The target is a PRC-barrel domain-containing protein from the DPANN group, possibly a single domain of it: MASKKFAIAKQLGGKRVITNKGEEIGRLSDMLIEEKSGKIDALLIEPNRESKLARNLATHDKLAIVPYKSVFAVSDVIVVDESLLA

The starting binder is a nanobody (VHH): QVQLVESGGGLVQAGGSLRLSCAASRRTLDDDAVAWFRQAPGKEREFVAKIWWGDGDTTYGDSVKGRFTISRDKGKNTVYLQMDSLKPEDTAVYYCAALVAYDEDGYPTLSMYWGQGTQVTVSS

The predicted pose of the binder on its target:
Amino acid sequence: MASKKFAIAKQLGGKRVITNKGEEIGRLSDMLIEEKSGKIDALLIEPNRESKLARNLATHDKLAIVPYKSVFAVSDVIVVDESLLA
Amino acid sequence: QVQLVESGGGLVQAGGSLRLSCAASRRTLDDDAVAWFRQAPGKEREFVAKIWWGDGDTTYGDSVKGRFTISRDKGKNTVYLQMDSLKPEDTAVYYCAALVAYDEDGYPTLSMYWGQGTQVTVSS
């Protein structure tokens, strides 16, 4: 289980998270980082209440967990692989 | 800032093979992912394959599964895309991209850096 660590990198907070099929699942709020290794385990997002996919994600302190390995691309939005969210 | 340079593109007959290379410099890859994307004329950029540098875990786009293989050489800080059984539909500019875990100051980041692209043309 990874220890939570607040992300302070510029430009990260509030970025929309969208699947590769175009479904907006939420906005980036924080990250889960493994304490000993410093590896990023997951993004923590404020879930889009209108997304059934987002509502089905596991949560940490009411934030939805998006595996870091699901990230496809980052630009003005974060694009994630929907197939890795199950 | 990581720099990425693609090479190995060119013209190849359908059914042939080609190997692309993506050499990373100015950063020794670590908690990073390297991916290949491609963009054909008039189409949106499409995910091809991704490798996680640390554990070597890979993911492939559906259109290339079983034909393309992504790999890495840690000693050369380089990622490869072996493309077999090439089809005319594989014709595109292929881009290497790195998803970098931490910035140079050690803060978690989610930044992507892109190479300039290399053209692959598959003739029938």
């Amino acid at each position: 289980m990874a220890s939570k660590k607040f992300a302070i990198a510029k430009q990260l907070g509030g970025k929309r998270v969208i699947t590769n099929k175009g479904e907006e699942i939420g906005r980036l709020s924080d990250m889960l980082i493994e304490e000993k290794s410093g590896k990023i385990d997951a993004l923590l997002i404020e879930p889009n209440r209108e997304s059934k996919l987002a509502r089905n994600l596991a949560t940490h302190d009411k934030l939805a967990i998006v595996p870091y390995k699901s990230v496809f691309a980052v630009s003005d939005v974060i694009v994630v692989d929907e197939s890795l969210l199950a | 800032q990581v720099q990425l340079v693609e090479s190995g593109g060119g013209l190849v007959q359908a059914g042939g093979s080609l190997r692309l290379s993506c050499a990373a410099s100015r950063r020794t890859l670590d908690d990073d992912a390297v991916a290949w994307f491609r963009q054909a004329p008039g189409k949106e950029r499409e995910f091809v394959a991704k490798i996680w540098w640390g554990d070597g875990d890979t993911t492939y786009g559906d259109s290339v599964k079983g034909r393309f293989t992504i790999s890495r050489d840690k000693g050369k800080n380089t990622v490869y895309l072996q493309m077999d059984s090439l089809k005319p539909e594989d014709t595109a500019v292929y881009y290497c991209a790195a998803l970098v875990a931490y910035d140079e100051d050690g803060y978690p980041t989610l930044s992507m850096y892109w190479g300039q692209g290399t053209q692959v043309t598959v003739s029938s």

The site combines a helical turn carrying target Tyr68 and Lys69, nonpolar residues such as Met31, Leu43 and Val71 to Val74, the Gly38 to Ile40 loop, and the Ala9 to Leu12 segment. The nanobody's CDR2 meets the helix, where Asp55 and Asp57 form salt bridges with target Lys69. Its CDR3 covers much of the nonpolar surface, and framework Phe47 rests on target Phe72. Residues are numbered sequentially along each chain, not by an antibody scheme. Every structure and outcome here is computed, and none comes from experiment.

## Mutant 1: V100F

V100F in CDR3 is predicted to be harmless, with no real gain. Valine only grazes target Tyr68, and the larger phenylalanine does no more. Binder Leu99 picks up target Val74 and binder Ala101 picks up Ile40, to no net effect. The starting sequence remains the working design.

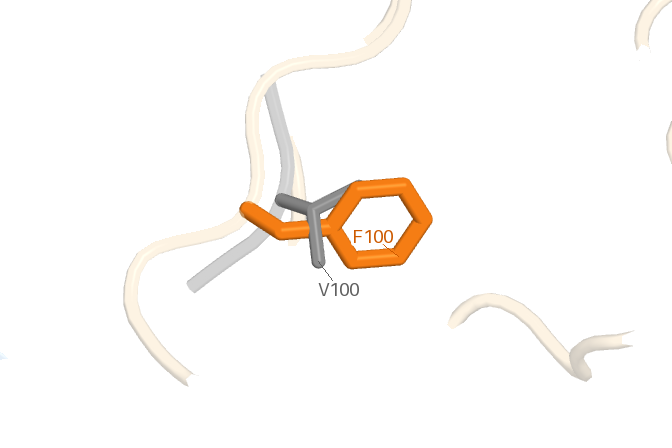
V100F, with the old side chain gray and the new one orange; target residues, blue in close-ups, are too distant to appear here. These views use one predicted model apiece and draw its polar contacts as dashes; some don't hold up in repeat predictions, and the text doesn't count them.

## Mutant 2: Y102G and M112Q

Together, Y102G and M112Q in CDR3 are inferior by the score and are dropped. Binder Tyr102 hydrogen-bonds to the backbone of target Gly38, while binder Met112 lies against Ala73 and Val74. The mutant cannot be placed reliably on the target. Either losing the ring or putting a polar amide on a nonpolar patch could be responsible.

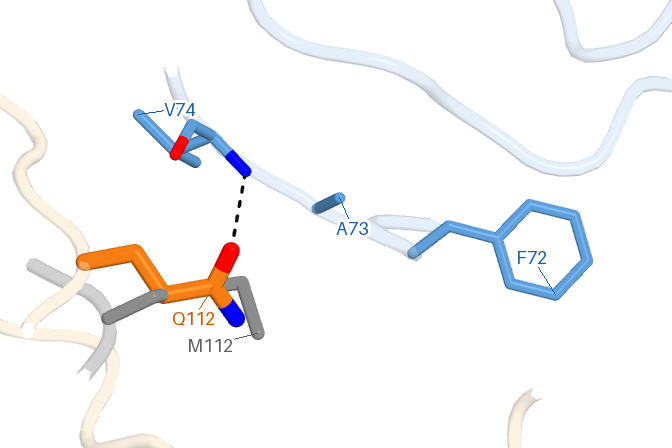
M112Q with target Phe72, Ala73 and Val74.

## Mutant 3: K50L

K50L in CDR2 scores level with the working design and is not adopted. Lysine donates hydrogen bonds to the backbone of target Lys69 and Val71, whereas leucine leans on target Phe72. Binder Leu99 and Tyr102 also lose their packing against target Tyr68 and Gly38, respectively. The new hydrophobic contact may offset these losses.

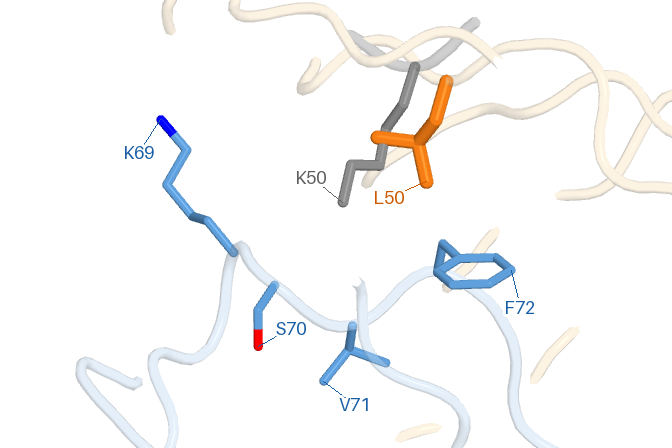
K50L with target Lys69, Ser70, Val71 and Phe72.

## Mutant 4: L110W

L110W in CDR3 is predicted to be very harmful. The leucine nestles among target Leu12, Leu43, Tyr68 and Val74, and with tryptophan no dependable binding mode emerges. Both side chains are hydrophobic, so the likely problem is the size and rigid shape of the indole. Leucine stays.

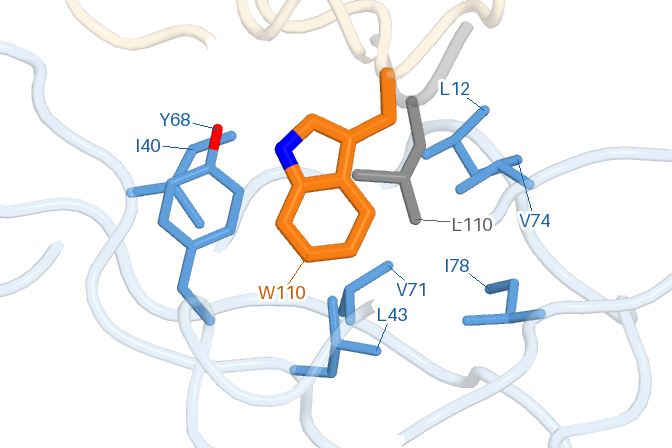
L110W amid target residues including Leu12, Leu43, Tyr68 and Val74.

## Mutant 5: Y107W and L110F

The CDR3 pair Y107W and L110F is inferior by the score and is set aside. Binder Tyr107 originally touches target Ile8, and Leu110 fills its hydrophobic niche, but the mutant's placement is uncertain. A flat ring may again fit poorly at position 110, although the effect of Y107W cannot be separated out.

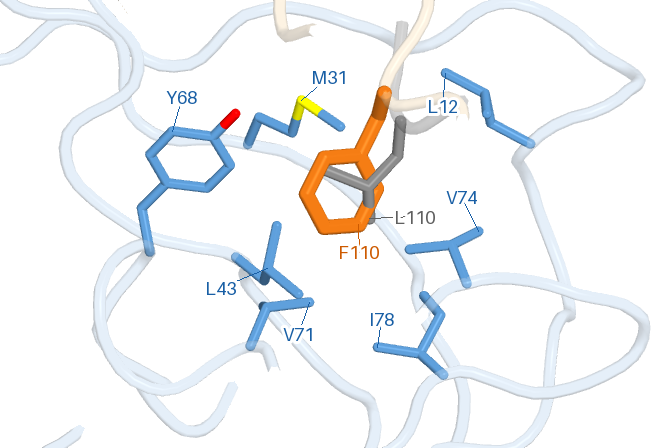
L110F with target residues including Leu12, Met31, Leu43 and Tyr68.

## Mutant 6: L99D and T109N

Combining L99D and T109N in CDR3 is predicted to do great harm, and neither is kept. Binder Leu99 sits against target Tyr68 and Val71, while Thr109 just brushes target Leu12. The mutant yields no trustworthy complex. Burying a carboxylate on a nonpolar surface is costly, which makes L99D the likelier, though unproven, cause.

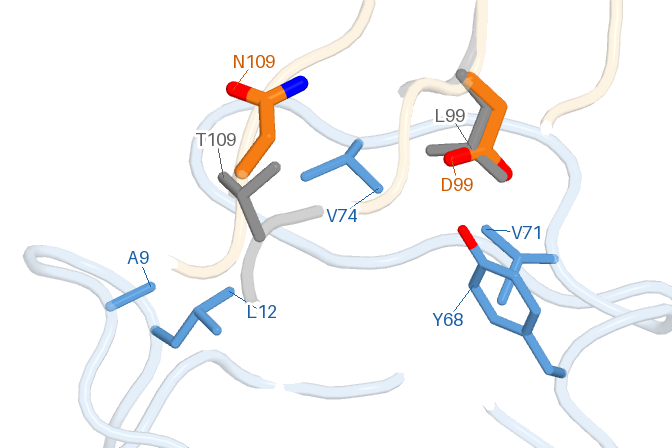
L99D and T109N laid onto the working design's pose, with target Ala9, Leu12, Tyr68, Val71 and Val74.

## Mutant 7: D31N and S111Y

With D31N in CDR1 and S111Y in CDR3, the mutant is superior by the score and becomes the working design. Binder Asp31 simply rests against target Lys39. Asn31 instead hydrogen-bonds to the backbone of target Gly38 and Ile40, packs against Ile40, and bonds through its own backbone to Tyr68. An amide can donate hydrogen bonds where a carboxylate cannot, which plausibly suits this loop.

Position 111 has no stable target contact as serine or tyrosine, so the contacts point to D31N, but neither substitution is tested alone. Elsewhere, binder Leu99 gains target Val74, and binder Tyr102 stops packing against Gly38.

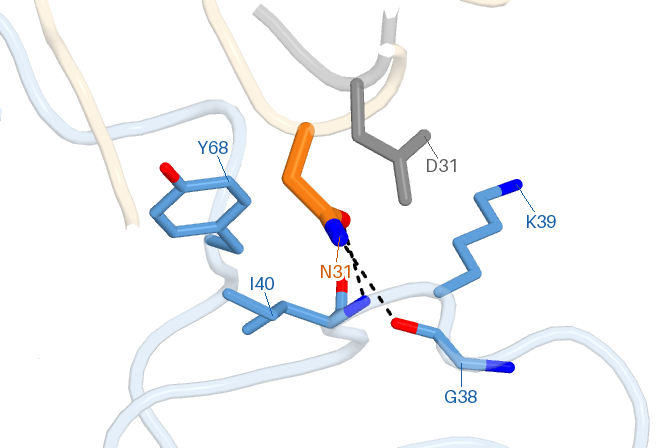
D31N with target Gly38, Lys39, Ile40 and Tyr68.

## Mutant 8: A101V and Y102K

A101V with Y102K in CDR3 is far inferior to the new working design by the score, and both are discarded. Binder Ala101 lightly touches target Ile40 and Tyr68, and Tyr102 now lies on Ile40. The mutant has no reliable pose. Crowding by valine or a charge beside the isoleucine might each contribute.

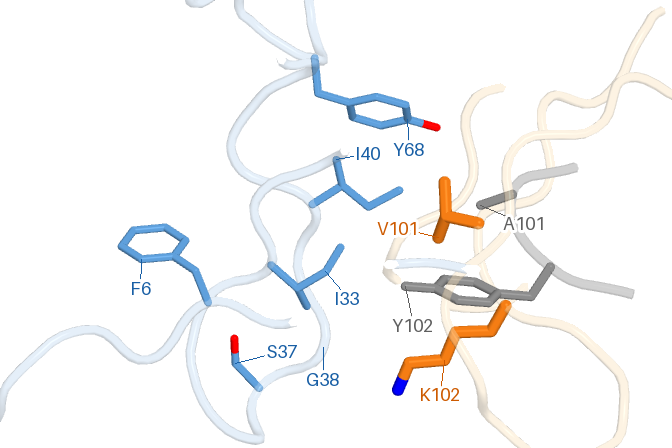
A101V and Y102K with target residues including Ile33, Gly38, Ile40 and Tyr68.

## Mutant 9: M112L

M112L in CDR3 is predicted to be harmful, so methionine stays. Both side chains contact target Ala73 and Val74, although binder Leu99 loses Val74 in the mutant. The contacts explain little here; perhaps flexible, unbranched methionine follows the strand's surface better.

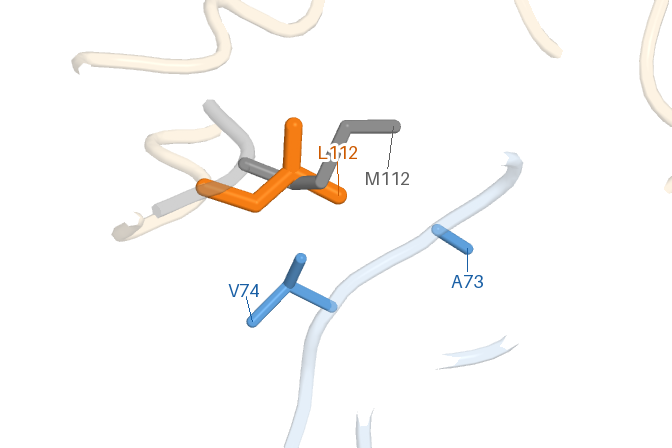
M112L with target Ala73 and Val74.

## Mutant 10: L110G

By the score, L110G is far inferior, and it is rejected. Glycine removes the side chain that reaches target Leu12, Leu43, Tyr68 and Val74, and the binder no longer docks convincingly. Lost hydrophobic burial and a floppier CDR3 are both plausible reasons.

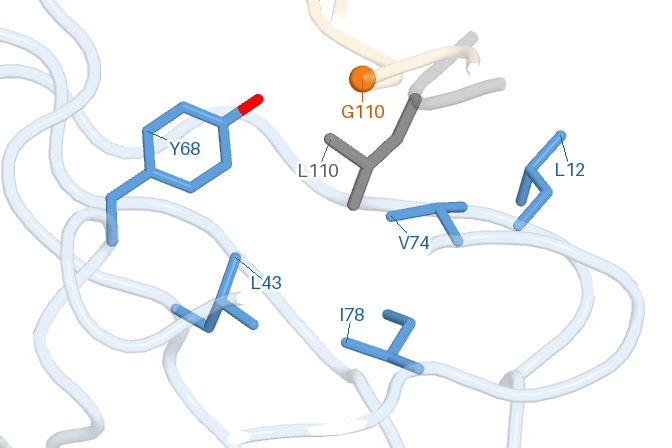
L110G with target Leu12, Leu43, Tyr68, Val74 and Ile78.

## Mutant 11: T109M

T109M in CDR3 is predicted to be harmless but brings no advantage, and threonine is retained. Either residue only skims target Leu12. Extra hydrophobic surface probably earns little when it is not buried against the target.

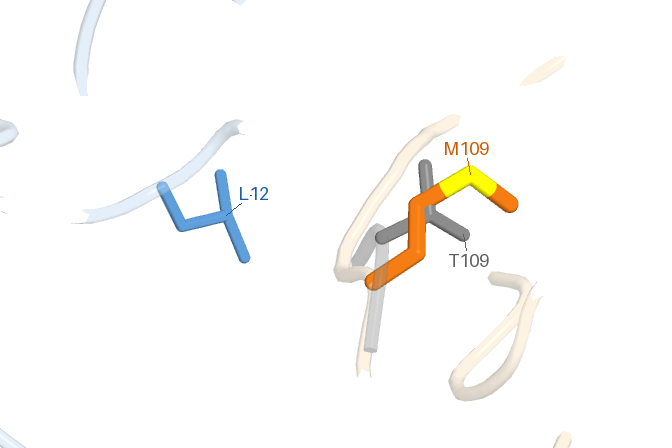
T109M with target Leu12.

## Mutant 12: W52G

W52G in CDR2 is predicted to be very harmful. The tryptophan lies against target Tyr68 and Lys69, whereas glycine makes no lasting contact. A broad indole can cover both an aromatic ring and the aliphatic stem of a lysine, and losing that cover likely explains the drop. Trp52 is kept.

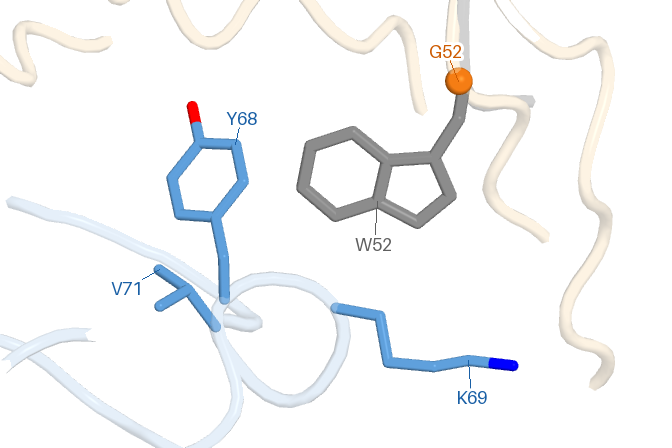
W52G with target Tyr68, Lys69 and Val71.

## Mutant 13: L110Y

L110Y is far inferior by the score and goes no further. Leucine's packing with target Leu12, Leu43, Tyr68 and Val74 gives way to an unresolved pose. Tyrosine brings a ring and a hydroxyl to a largely nonpolar niche. Alongside tryptophan and glycine, it suggests a need for a medium-sized aliphatic side chain.

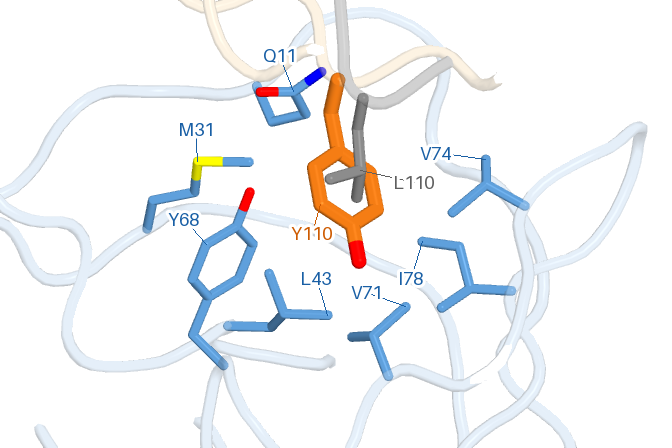
L110Y with target residues including Met31, Leu43, Tyr68 and Val74.

## Mutant 14: L99F and Y102H

The prediction for L99F with Y102H is severe harm, leaving the working design unchanged. Binder Leu99 contacts target Val71 and Val74, and binder Tyr102 contacts Ile40; the mutant's contacts cannot be read with confidence. Phenylalanine may be too bulky, or histidine too small and polar.

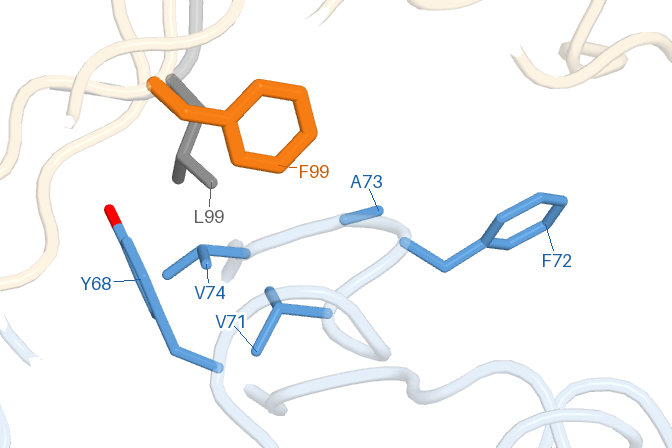
L99F with target Tyr68 and Val71 to Val74.

## Mutant 15: W52Y and M112V

W52Y plus M112V is far inferior by the score and is not carried forward. Both shrink a packing side chain, one facing target Tyr68 and Lys69, the other Ala73 and Val74. No credible pose results. The smaller residues may fall short of their partners, but their shares of the loss are unknown.

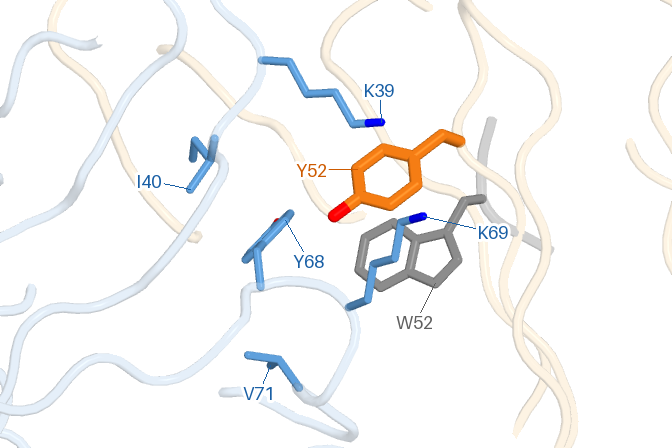
W52Y with target Lys39, Ile40, Tyr68, Lys69 and Val71.

## Mutant 16: P108V

P108V in CDR3 is predicted to be helpful and joins the working design. By this stage, binder Pro108 makes only glancing contact with target Ala7, Ala9, Leu12 and Met31. Valine packs against Ala9 and Met31, and its backbone hydrogen-bonds to the backbone of target Lys10 and to Gln11.

Proline lacks an amide hydrogen and restricts the chain, whereas valine has one and favors extended conformations. That probably lets CDR3 pair with the target strand, outweighing the contact that binder Leu110 loses with target Leu43.

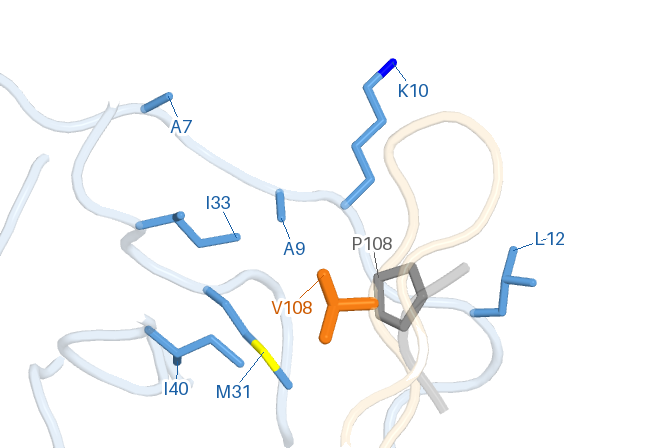
P108V with target residues including Ala9, Lys10, Leu12 and Met31.

## Mutant 17: L99W

Against the updated working design, L99W is far inferior by the score and is dropped. Leucine contacts target Tyr68 and Val71; tryptophan contacts Val71 and Val74, and the binder shifts. Binder Ala101 gains target Met31, and Val108 gains target Leu28 and Asp30, but binder Lys50 loses its hydrogen bond to the Lys69 backbone. The large ring seems to force a less favorable arrangement despite the added contacts.

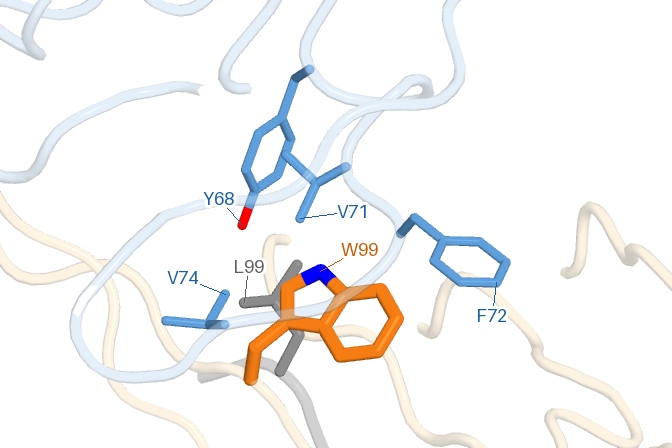
L99W with target Tyr68, Val71, Phe72 and Val74.

## Mutant 18: L99P and A101V

L99P and A101V together are predicted to be very harmful, and neither is retained. Binder Leu99 normally covers target Tyr68 and Val71, with Ala101 just reaching target Ile40 and Tyr68. The mutant finds no well-defined position. Proline could distort CDR3, though A101V, also present in mutant 8, could share the blame.

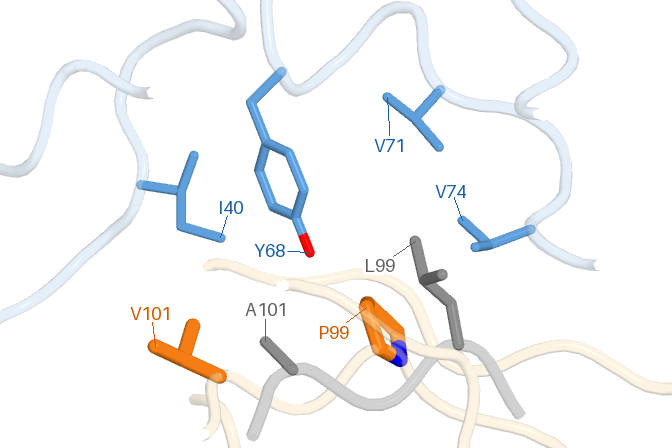
L99P and A101V with target Ile40, Tyr68, Val71 and Val74.

## Mutant 19: N31F and L110K

Pairing N31F with L110K is far inferior by the score, so the working design stands. Binder Asn31 bonds to the backbone of target Gly38 and Ile40, and Leu110 now sits among target Met31, Tyr68 and Val74. The mutant's pose is uncertain. Phenylalanine cannot make those side-chain hydrogen bonds and lysine brings charge to a hydrophobic niche, so either might be at fault.

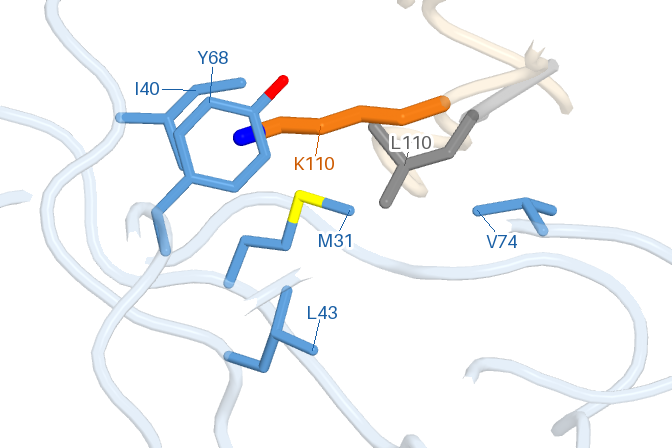
L110K laid onto the working design's pose, with target Met31, Ile40, Leu43, Tyr68 and Val74.

## What the target favors

The best design overall is mutant 16, carrying D31N, P108V and S111Y: QVQLVESGGGLVQAGGSLRLSCAASRRTLDNDAVAWFRQAPGKEREFVAKIWWGDGDTTYGDSVKGRFTISRDKGKNTVYLQMDSLKPEDTAVYYCAALVAYDEDGYVTLYMYWGQGTQVTVSS

It is far superior to the start by the score, and its interface is predicted with moderate confidence.

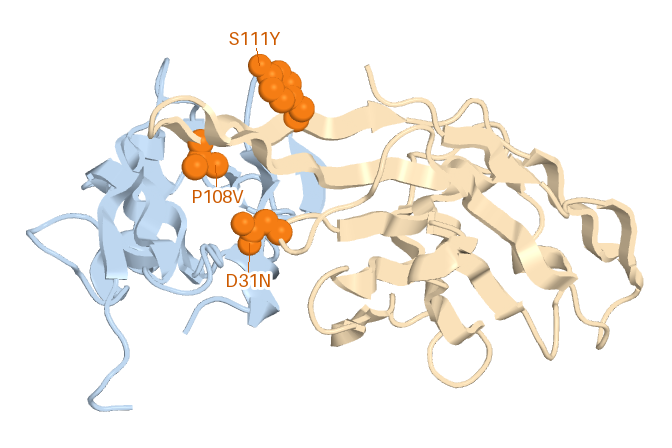
The final complex, with the target pale blue, the binder pale orange and side chains that differ from the start as orange spheres.

The predictions favor a closely fitted hydrophobic center: binder Trp52 over target Tyr68 and Lys69, Leu99 on Tyr68 and Val71, Leu110 among Met31, Tyr68 and Val74, and Met112 along Ala73 and Val74. This means a large aromatic at 52, medium aliphatic residues at 99 and 110, and a flexible nonpolar chain at 112. Binder Phe47, Asp55 and Asp57 keep their contacts, but their importance is untested.

Around that center, the predictions favor hydrogen bonds to the target's backbone. Binder Asn31 offers an amide to the Gly38 to Ile40 loop, although its benefit is seen only together with Tyr111. Binder Val108 and Gly106 pair with the backbone of target Lys10, while binder Tyr107 lies along Lys10 to Leu12.

The substitutions tried at binder positions 50, 100 and 109 make little predicted difference. The changes to avoid are bulky rings at 99 or 110, glycine at 52 or 110, and leucine at 112. On the weaker evidence of paired substitutions, the predictions also disfavor replacing Tyr102 or putting a charge in place of Leu99 or Leu110.